# Substitutions in a minibinder against a DUF6265 domain-containing protein

The target is a DUF6265 domain-containing protein from the Bacteroidota/Chlorobiota group.

Target sequence: MKITVLILAGLLKALTVQAQSTGREKPVFSWESAQWLTGYWVGDGFGGVSEEIWAPAKDNTMMCMYRHIKDDKVTFYEFVHLTPEGMKLKHFNPDLTGWEEKDKFVTFPLLGITEDKIIFDGLEIWRKSGNEMDVTLTYNQNGQENKEVFHYRRRVLE

Starting binder sequence: MSEEAKRLRKRIRKILETKNLPPNQRELLEDALKALDEGDVDFALMLLFIVTAIISAAEEDDDE

Predicted starting complex, target first:
């Protein structure tokens, strides 16, 4: 049973790659489909303000600085590393001491990408318009699926 | 204290009692308890979710 599930998951990844190379399906990762992230985004989250700054793609990666602000004080940072394989990130206190241990990070494997959505295992980014995106975090608690939605608007970085 | 805050406090205390956490992660959960004492349930929830994700990621990597 467990071995069968692993083989099927591997076949699903292979089929996705093959569909990309044949051109029959459009869930193919490309930086053209992710470049819209570039810029400065301000939204809500956990009773505070969330900010994301995404740099343009270079060296097959995009980097994001995230910070959470409450009562005009930074509560933590994230540095986010997006590749064709997915998103991984670390969390830091305002003094840059880390939350994860040296070689540990939180990950969201990539499941698919379209012009409007970047879909990971546990996180989805939805481009609602040129200046609006929603980030949905999905988690399991006591066998139940729960979601948090962060509503972002693009801002001019001044 | 709200019923949600009571549930979160209980869950955080259980993690602190049952997991062997690095000092910085333990401190974050203690900060979450302080946030609950101040009525800041959203901030406490944020800390709990992030630290729980970090704990889960570390446990998947620790197979021996």
């Amino acid at each position: 049973m467990k071995i069968t599930v692993l083989i099927l998951a591997g076949l699903l990844k292979a089929l996705t790659v093959q569909a990309q190379s044949t051109g029959r399906e459009k869930p193919v990762f490309s930086w053209e489909s992710a470049q819209w992230l570039t810029g400065y985004w301000v939204g809500d989250g956990f009773g505070g303000v969330s900010e994301e700054i995404w740099a343009p793609a270079k060296d097959n990666t995009m980097m994001c600085m995230y910070r959470h602000i409450k009562d005009d004080k930074v509560t933590f940072y994230e540095f986010v590393h997006l590749t064709p394989e997915g998103m991984k990130l670390k969390h830091f206190n305002p003094d840059l001491t880390g939350w994860e241990e040296k070689d540990k990070f939180v990950t969201f494997p990539l499941l698919g990408i379209t012009e409007d959505k970047i879909i990971f295992d546990g996180l989805e980014i939805w481009r609602k318009s040129g200046n609006e995106m929603d980030v949905t975090l999905t988690y399991n608690q006591n066998g139940q699926e729960n979601k948090e939605v962060f509503h972002y608007r693009r801002r001019v970085l001044e | 204290m709200s019923e949600e805050a009571k549930r979160l406090r209980k869950r955080i205390r259980k993690i602190l009692e049952t997991k062997n956490l690095p000092p910085n992660q333990r401190e974050l959960l203690e900060d979450a308890l302080k946030a609950l004492d101040e009525g800041d349930v959203d901030f406490a929830l944020m800390l709990l979710f992030i630290v729980t994700a970090i704990i889960s990621a570390a446990e998947e990597d620790d197979d021996e």

All structures and binding outcomes here are computed predictions, not assay measurements.

## Trial 1: Ile54 to Leu

Ile54 to Leu yields a binder predicted to grip the target far less firmly than the starting parent sequence. Ile54, in the binder's third helix, rests against target Trp99 and Glu100, whereas the variant has no reliable bound position. Leucine is the same size but branches farther from the backbone, so shape probably matters here.

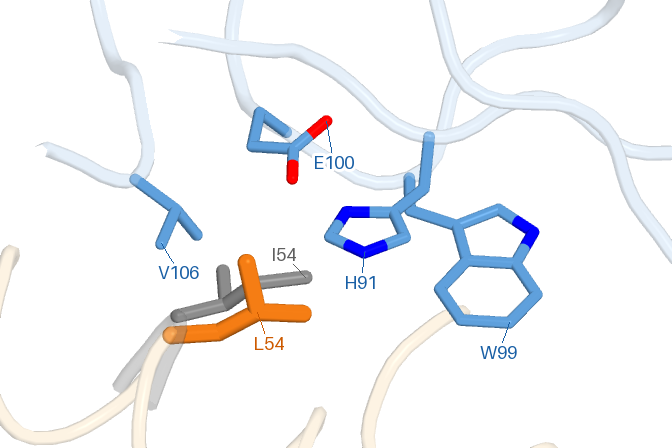
Ile54 to Leu, with the old side chain gray, the new one orange, and target His91, Trp99, Glu100 and Val106 blue. These views use one predicted model apiece and draw its polar contacts as dashes; some don't hold up in repeat predictions, and the text doesn't count them.

## Trial 2: Leu47 to Met

Predicted affinity decreases following Leu47 to Met, so the parent sequence stays. Both side chains reach target Trp99 from helix 3. The contacts do not explain the loss, though flexible methionine may cost more to hold still against the ring.

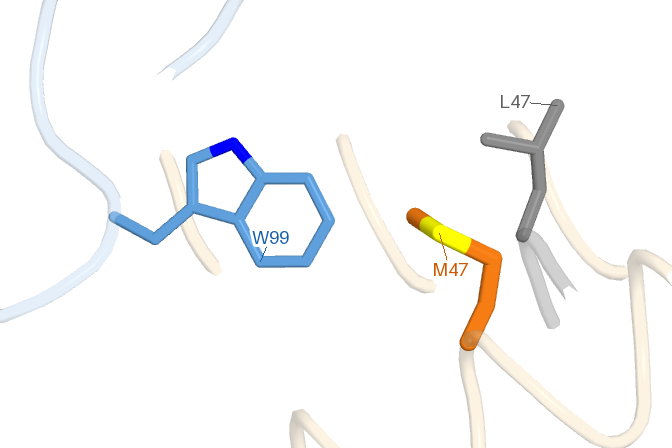
Leu47 to Met beside target Trp99.

## Trial 3: Asp40 to Leu, Phe49 to Gln, Asp61 to Ser

The model says these substitutions greatly weaken the interface. In the parent sequence, loop residue Asp40 and helix 3 residue Asp61 form salt bridges with target Lys70 and Lys104, while Phe49 meets target Tyr139. The variant cannot be placed with confidence, and losing either charge or the ring could contribute.

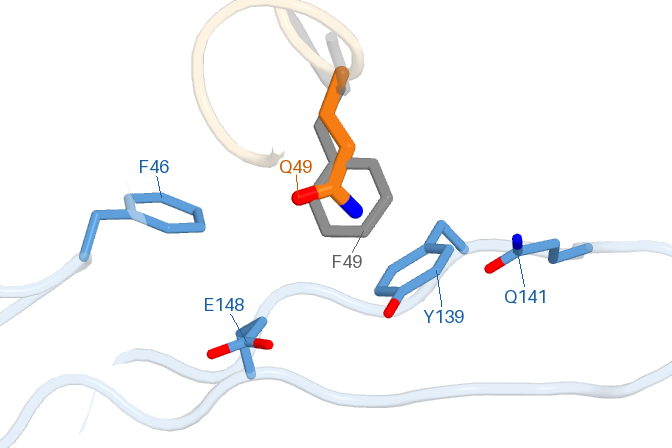
Phe49 to Gln, overlaid on the parent pose, near target Phe46 and Tyr139.

## Trial 4: Phe43 to Trp

When Phe43 to Trp is introduced, predicted binding holds roughly steady. This helix 3 position keeps its contacts with target His68 and Thr75 and trades target Lys70 for Phe76. There seems to be room for a larger ring but no clear reward, and Phe43 stays.

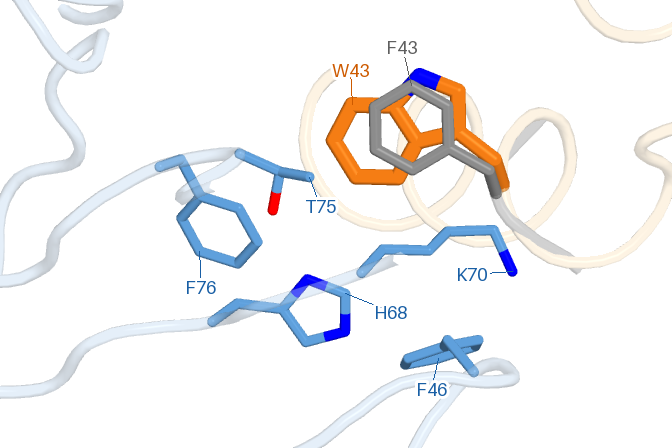
Phe43 to Trp among target His68, Lys70, Thr75 and Phe76.

## Trial 5: Phe49 to Val

Phe49 to Val yields a binder expected to grip more firmly than the parent sequence. Valine still touches target Tyr139, and binder Leu45, a turn away on helix 3, now joins it. The smaller hydrophobic side chain may let the helix settle better against the tyrosine. Val49 is carried forward.

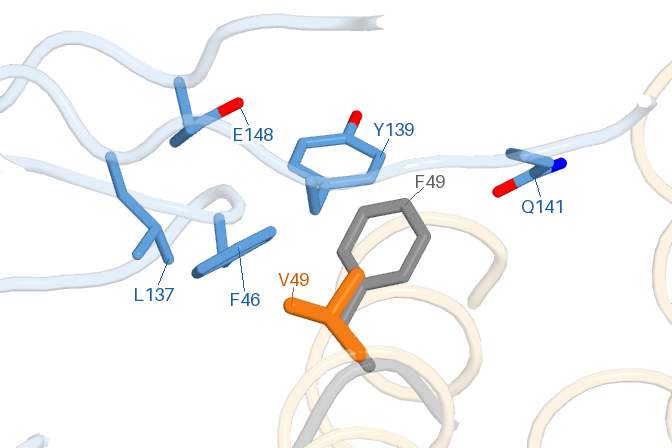
Phe49 to Val near target Phe46, Leu137 and Tyr139.

## Trial 6: Asn24 to Val, Leu28 to Glu, Leu48 to Phe

Computed affinity falls after these substitutions, and they are dropped. On helix 2, Asn24 hydrogen-bonds to the backbone of target Gly98 and Trp99; valine can only lean on Trp99. Glu28 meets that same tryptophan, putting a charge where leucine offered a nonpolar surface. Either change could hurt. Position 48 makes no lasting target contact before or after, but the binder shifts as a whole, which further obscures the cause.

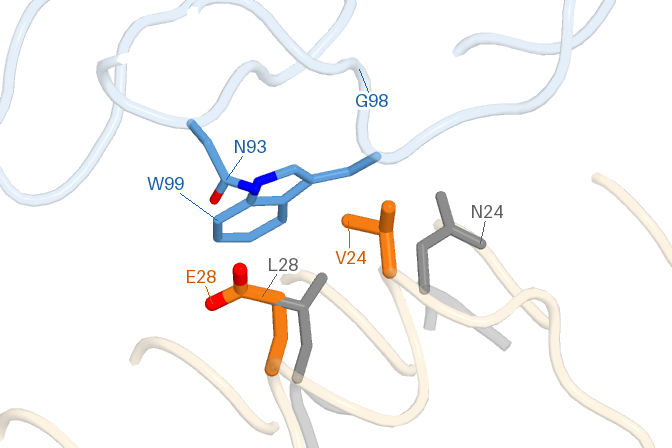
Asn24 to Val and Leu28 to Glu near target Asn93, Gly98 and Trp99.

## Trial 7: Leu8 to Val, Asp42 to Met, Met46 to Leu

According to the model, this combination strengthens the interface. Position 8 on helix 1 still only grazes target Gln141. On helix 3, Met42 keeps the contact with target Phe46 but loses target Gly47, and Leu46 inherits target Phe46, His68 and Phe76. The new side chains may suit this aromatic patch better, although none is tested alone. All three enter the parent sequence.

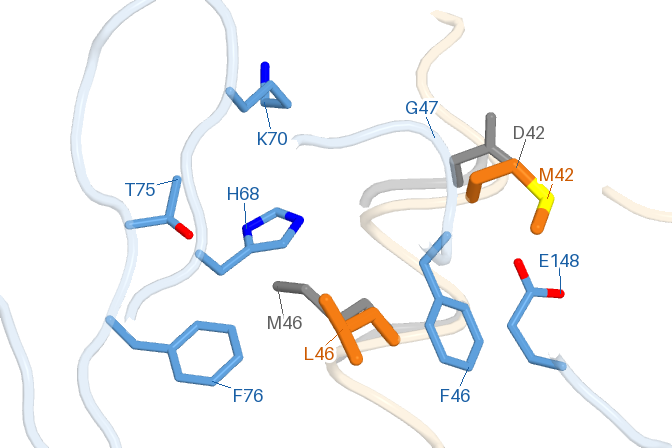
Met46 to Leu and Asp42 to Met near target Phe46, Gly47, His68 and Phe76.

## Trial 8: Arg7 to Glu, Asp40 to Leu, Leu48 to Pro

With these substitutions, predicted binding declines sharply, and no convincing complex emerges. In the parent sequence, Arg7 lies against target Asn142, Asp40 pairs with target Lys70, and Leu48 brushes target Gln141. Leucine cannot make the salt bridge, and proline may distort helix 3, which carries much of the interface.

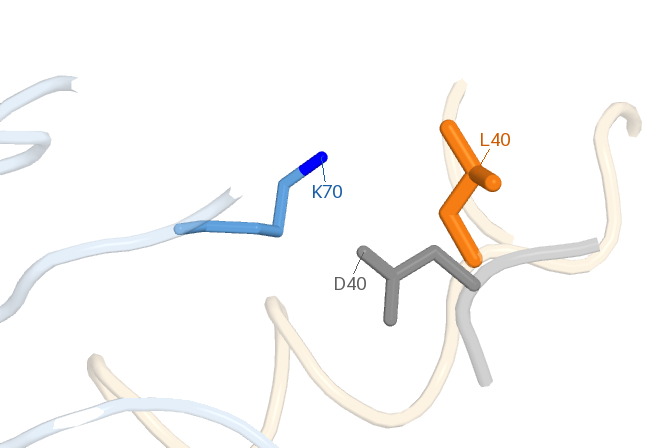
Asp40 to Leu, overlaid on the parent pose, beside target Lys70.

## Trial 9: Arg7 to Ser

Arg7 to Ser gives a binder predicted to hold about as firmly as the parent sequence. Where arginine rests on target Asn142, serine hydrogen-bonds to both Gln141 and Asn142, and binder Arg11 gains a bond to target Gln141. Such bonds may merely replace bonds to water. Arg7 is retained.

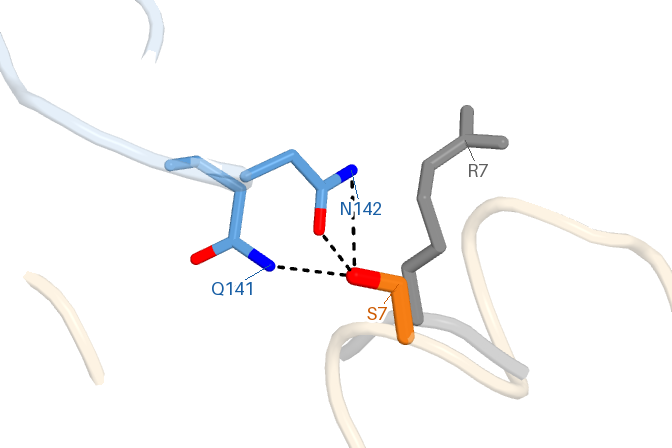
Arg7 to Ser beside target Gln141 and Asn142.

## Trial 10: Met42 to Thr, Phe43 to Leu, Val49 to Met

Modelled affinity drops steeply following these helix 3 substitutions. Beforehand, Met42 touches target Phe46, Phe43 touches target His68 and Thr75, and Val49 touches target Tyr139; afterwards, the binder's placement is uncertain. Shrinking two side chains while lengthening another may spoil the fit of this face.

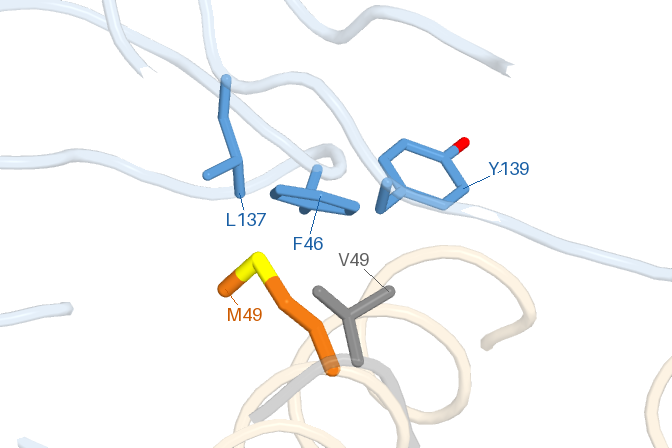
Val49 to Met, overlaid on the parent pose, near target Phe46, Leu137 and Tyr139.

## Trial 11: Leu46 to Val, Ile50 to Val, Ile54 to Val

The model finds a much weaker interface with these valines, and no dependable bound arrangement. The original helix 3 residues together span target Phe46, His68, Phe76, His91, Trp99 and Glu100. Each substitution removes a carbon, plausibly leaving gaps against this largely aromatic surface. Valine also favors helices less.

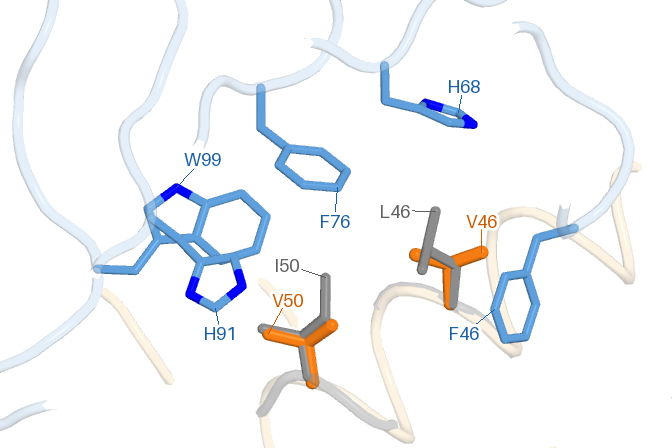
Leu46 to Val and Ile50 to Val, overlaid on the parent pose, near target Phe46, His68, Phe76, His91 and Trp99.

## Trial 12: Met42 to Gln

When Met42 to Gln is introduced, computed binding is essentially unchanged, and Met42 stays. Glutamine is polar but similar in length, and it also lies against target Phe46. This suggests that position 42 need not be strictly hydrophobic.

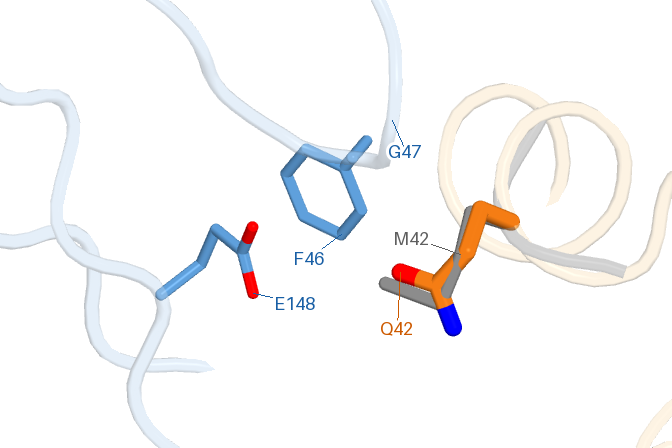
Met42 to Gln near target Phe46, Gly47 and Glu148.

## Trial 13: Arg7 to Tyr, Arg11 to Ser, Ala58 to Tyr

These substitutions yield a far looser predicted grip than the parent sequence has. On helix 1, Tyr7 still meets target Asn142, and Ser11 hydrogen-bonds to target Gln141. Tyr58, late in helix 3, contacts target Glu101 and Lys104 and bonds to the Glu101 backbone, while binder Pro22 loses its contact with that glutamate. Tyrosine may crowd this target loop, but the contacts alone do not explain so large a loss.

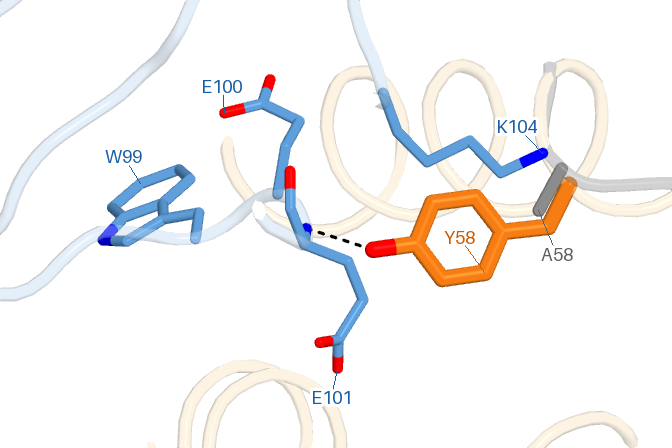
Ala58 to Tyr near target Trp99, Glu100, Glu101 and Lys104.

## Trial 14: Arg7 to Asp, Asp40 to Thr, Ala58 to Gly

Expected affinity decreases greatly relative to the parent sequence. Asp7 hydrogen-bonds to target Asn142, Thr40 touches target Lys70 without the former salt bridge, and Gly58 gives up a faint contact with target Lys104. The missing charge pair and glycine's tendency to loosen helices are both plausible causes.

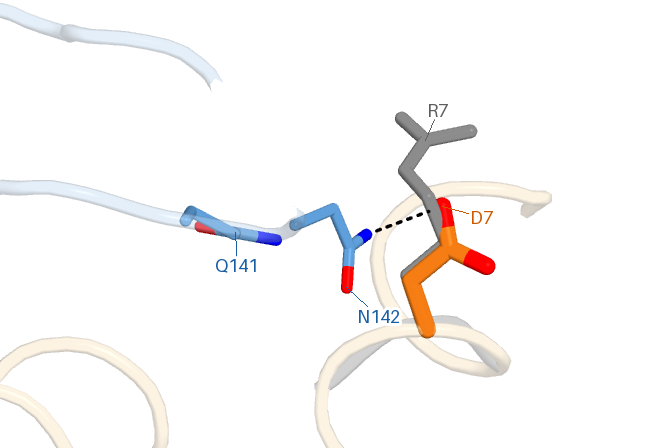
Arg7 to Asp beside target Gln141 and Asn142.

## Trial 15: Val8 to Arg

The model says Val8 to Arg weakens the interface, so valine remains. Either residue only skims target Gln141, leaving the loss unexplained by contacts. A long, charged side chain might disturb how helix 1 sits within the binder.

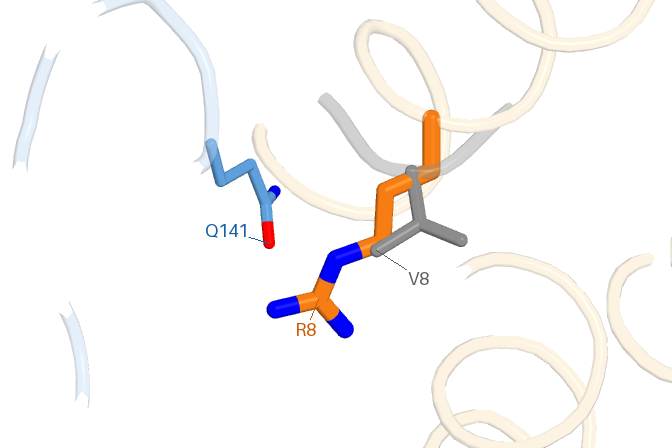
Val8 to Arg near target Gln141.

## Trial 16: Asn24 to Asp, Ile54 to Val, Ala57 to Lys

When these substitutions are introduced, predicted binding declines steeply, with no trustworthy placement of the binder. Aspartate lacks the amide hydrogen-bond donor of Asn24, which bonds to the backbone of target Gly98 and Trp99. Valine shortens the side chain facing target Trp99 and Glu100, and lysine adds bulk and charge where Ala57 just reaches target Phe105. Any of these could contribute, and none is kept.

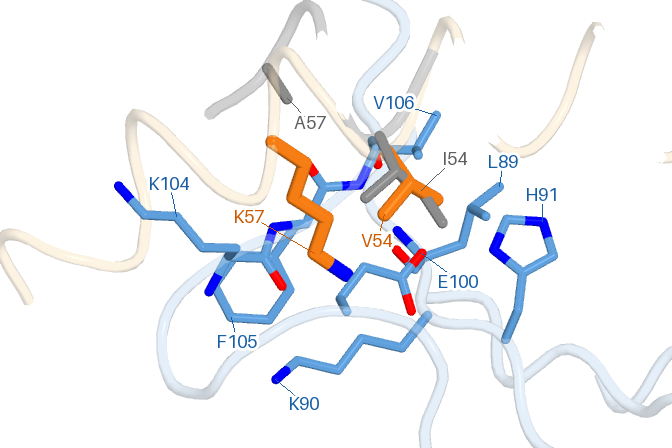
Ile54 to Val and Ala57 to Lys, overlaid on the parent pose, near target His91, Glu100, Lys104, Phe105 and Val106.

## What this target wants from a binder

The best design comes from trial 7 and carries Leu8 to Val, Asp42 to Met, Met46 to Leu and Phe49 to Val. It is predicted to bind far better than the start, with a confidently modelled interface.

Final binder sequence: MSEEAKRVRKRIRKILETKNLPPNQRELLEDALKALDEGDVMFALLLLVIVTAIISAAEEDDDE

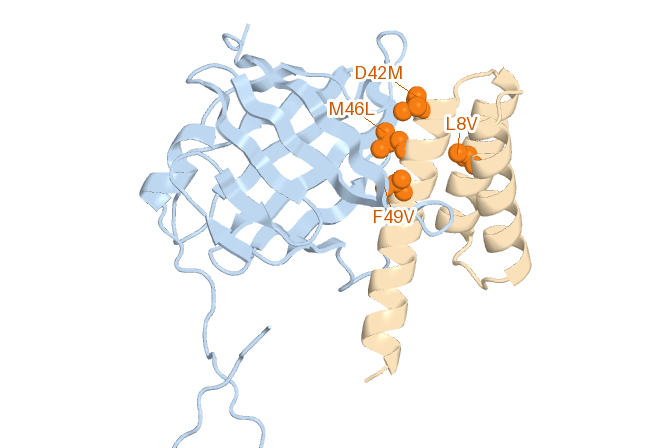
The final complex, with the target pale blue, the binder pale orange and side chains that differ from the start as orange spheres.

The predictions favor a closely fitted hydrophobic face on helix 3. Binder Phe43 and Leu46 cover the patch around target His68 and Phe76, while Leu47, Ile50 and Ile54 gather around target Trp99. Single substitutions support isoleucine over leucine at 54, leucine over methionine at 47, and valine over phenylalanine at 49, where it shares target Tyr139 with Leu45. The binder tolerates tryptophan at 43, glutamine at 42 and serine at 7.

Around this face, the favored design keeps Asn24 and Gln25 bonded to the target backbone near Trp99, and acidic Asp40 and Asp61 opposite target Lys70 and Lys104, although no trial isolates these residues.

The predictions disfavor arginine at binder position 8, along with combinations that remove those salt bridges, trim positions 46, 50 and 54 together, or put proline or glycine in helix 3. Extra hydrogen bonds at the rim bring no predicted gain in these trials.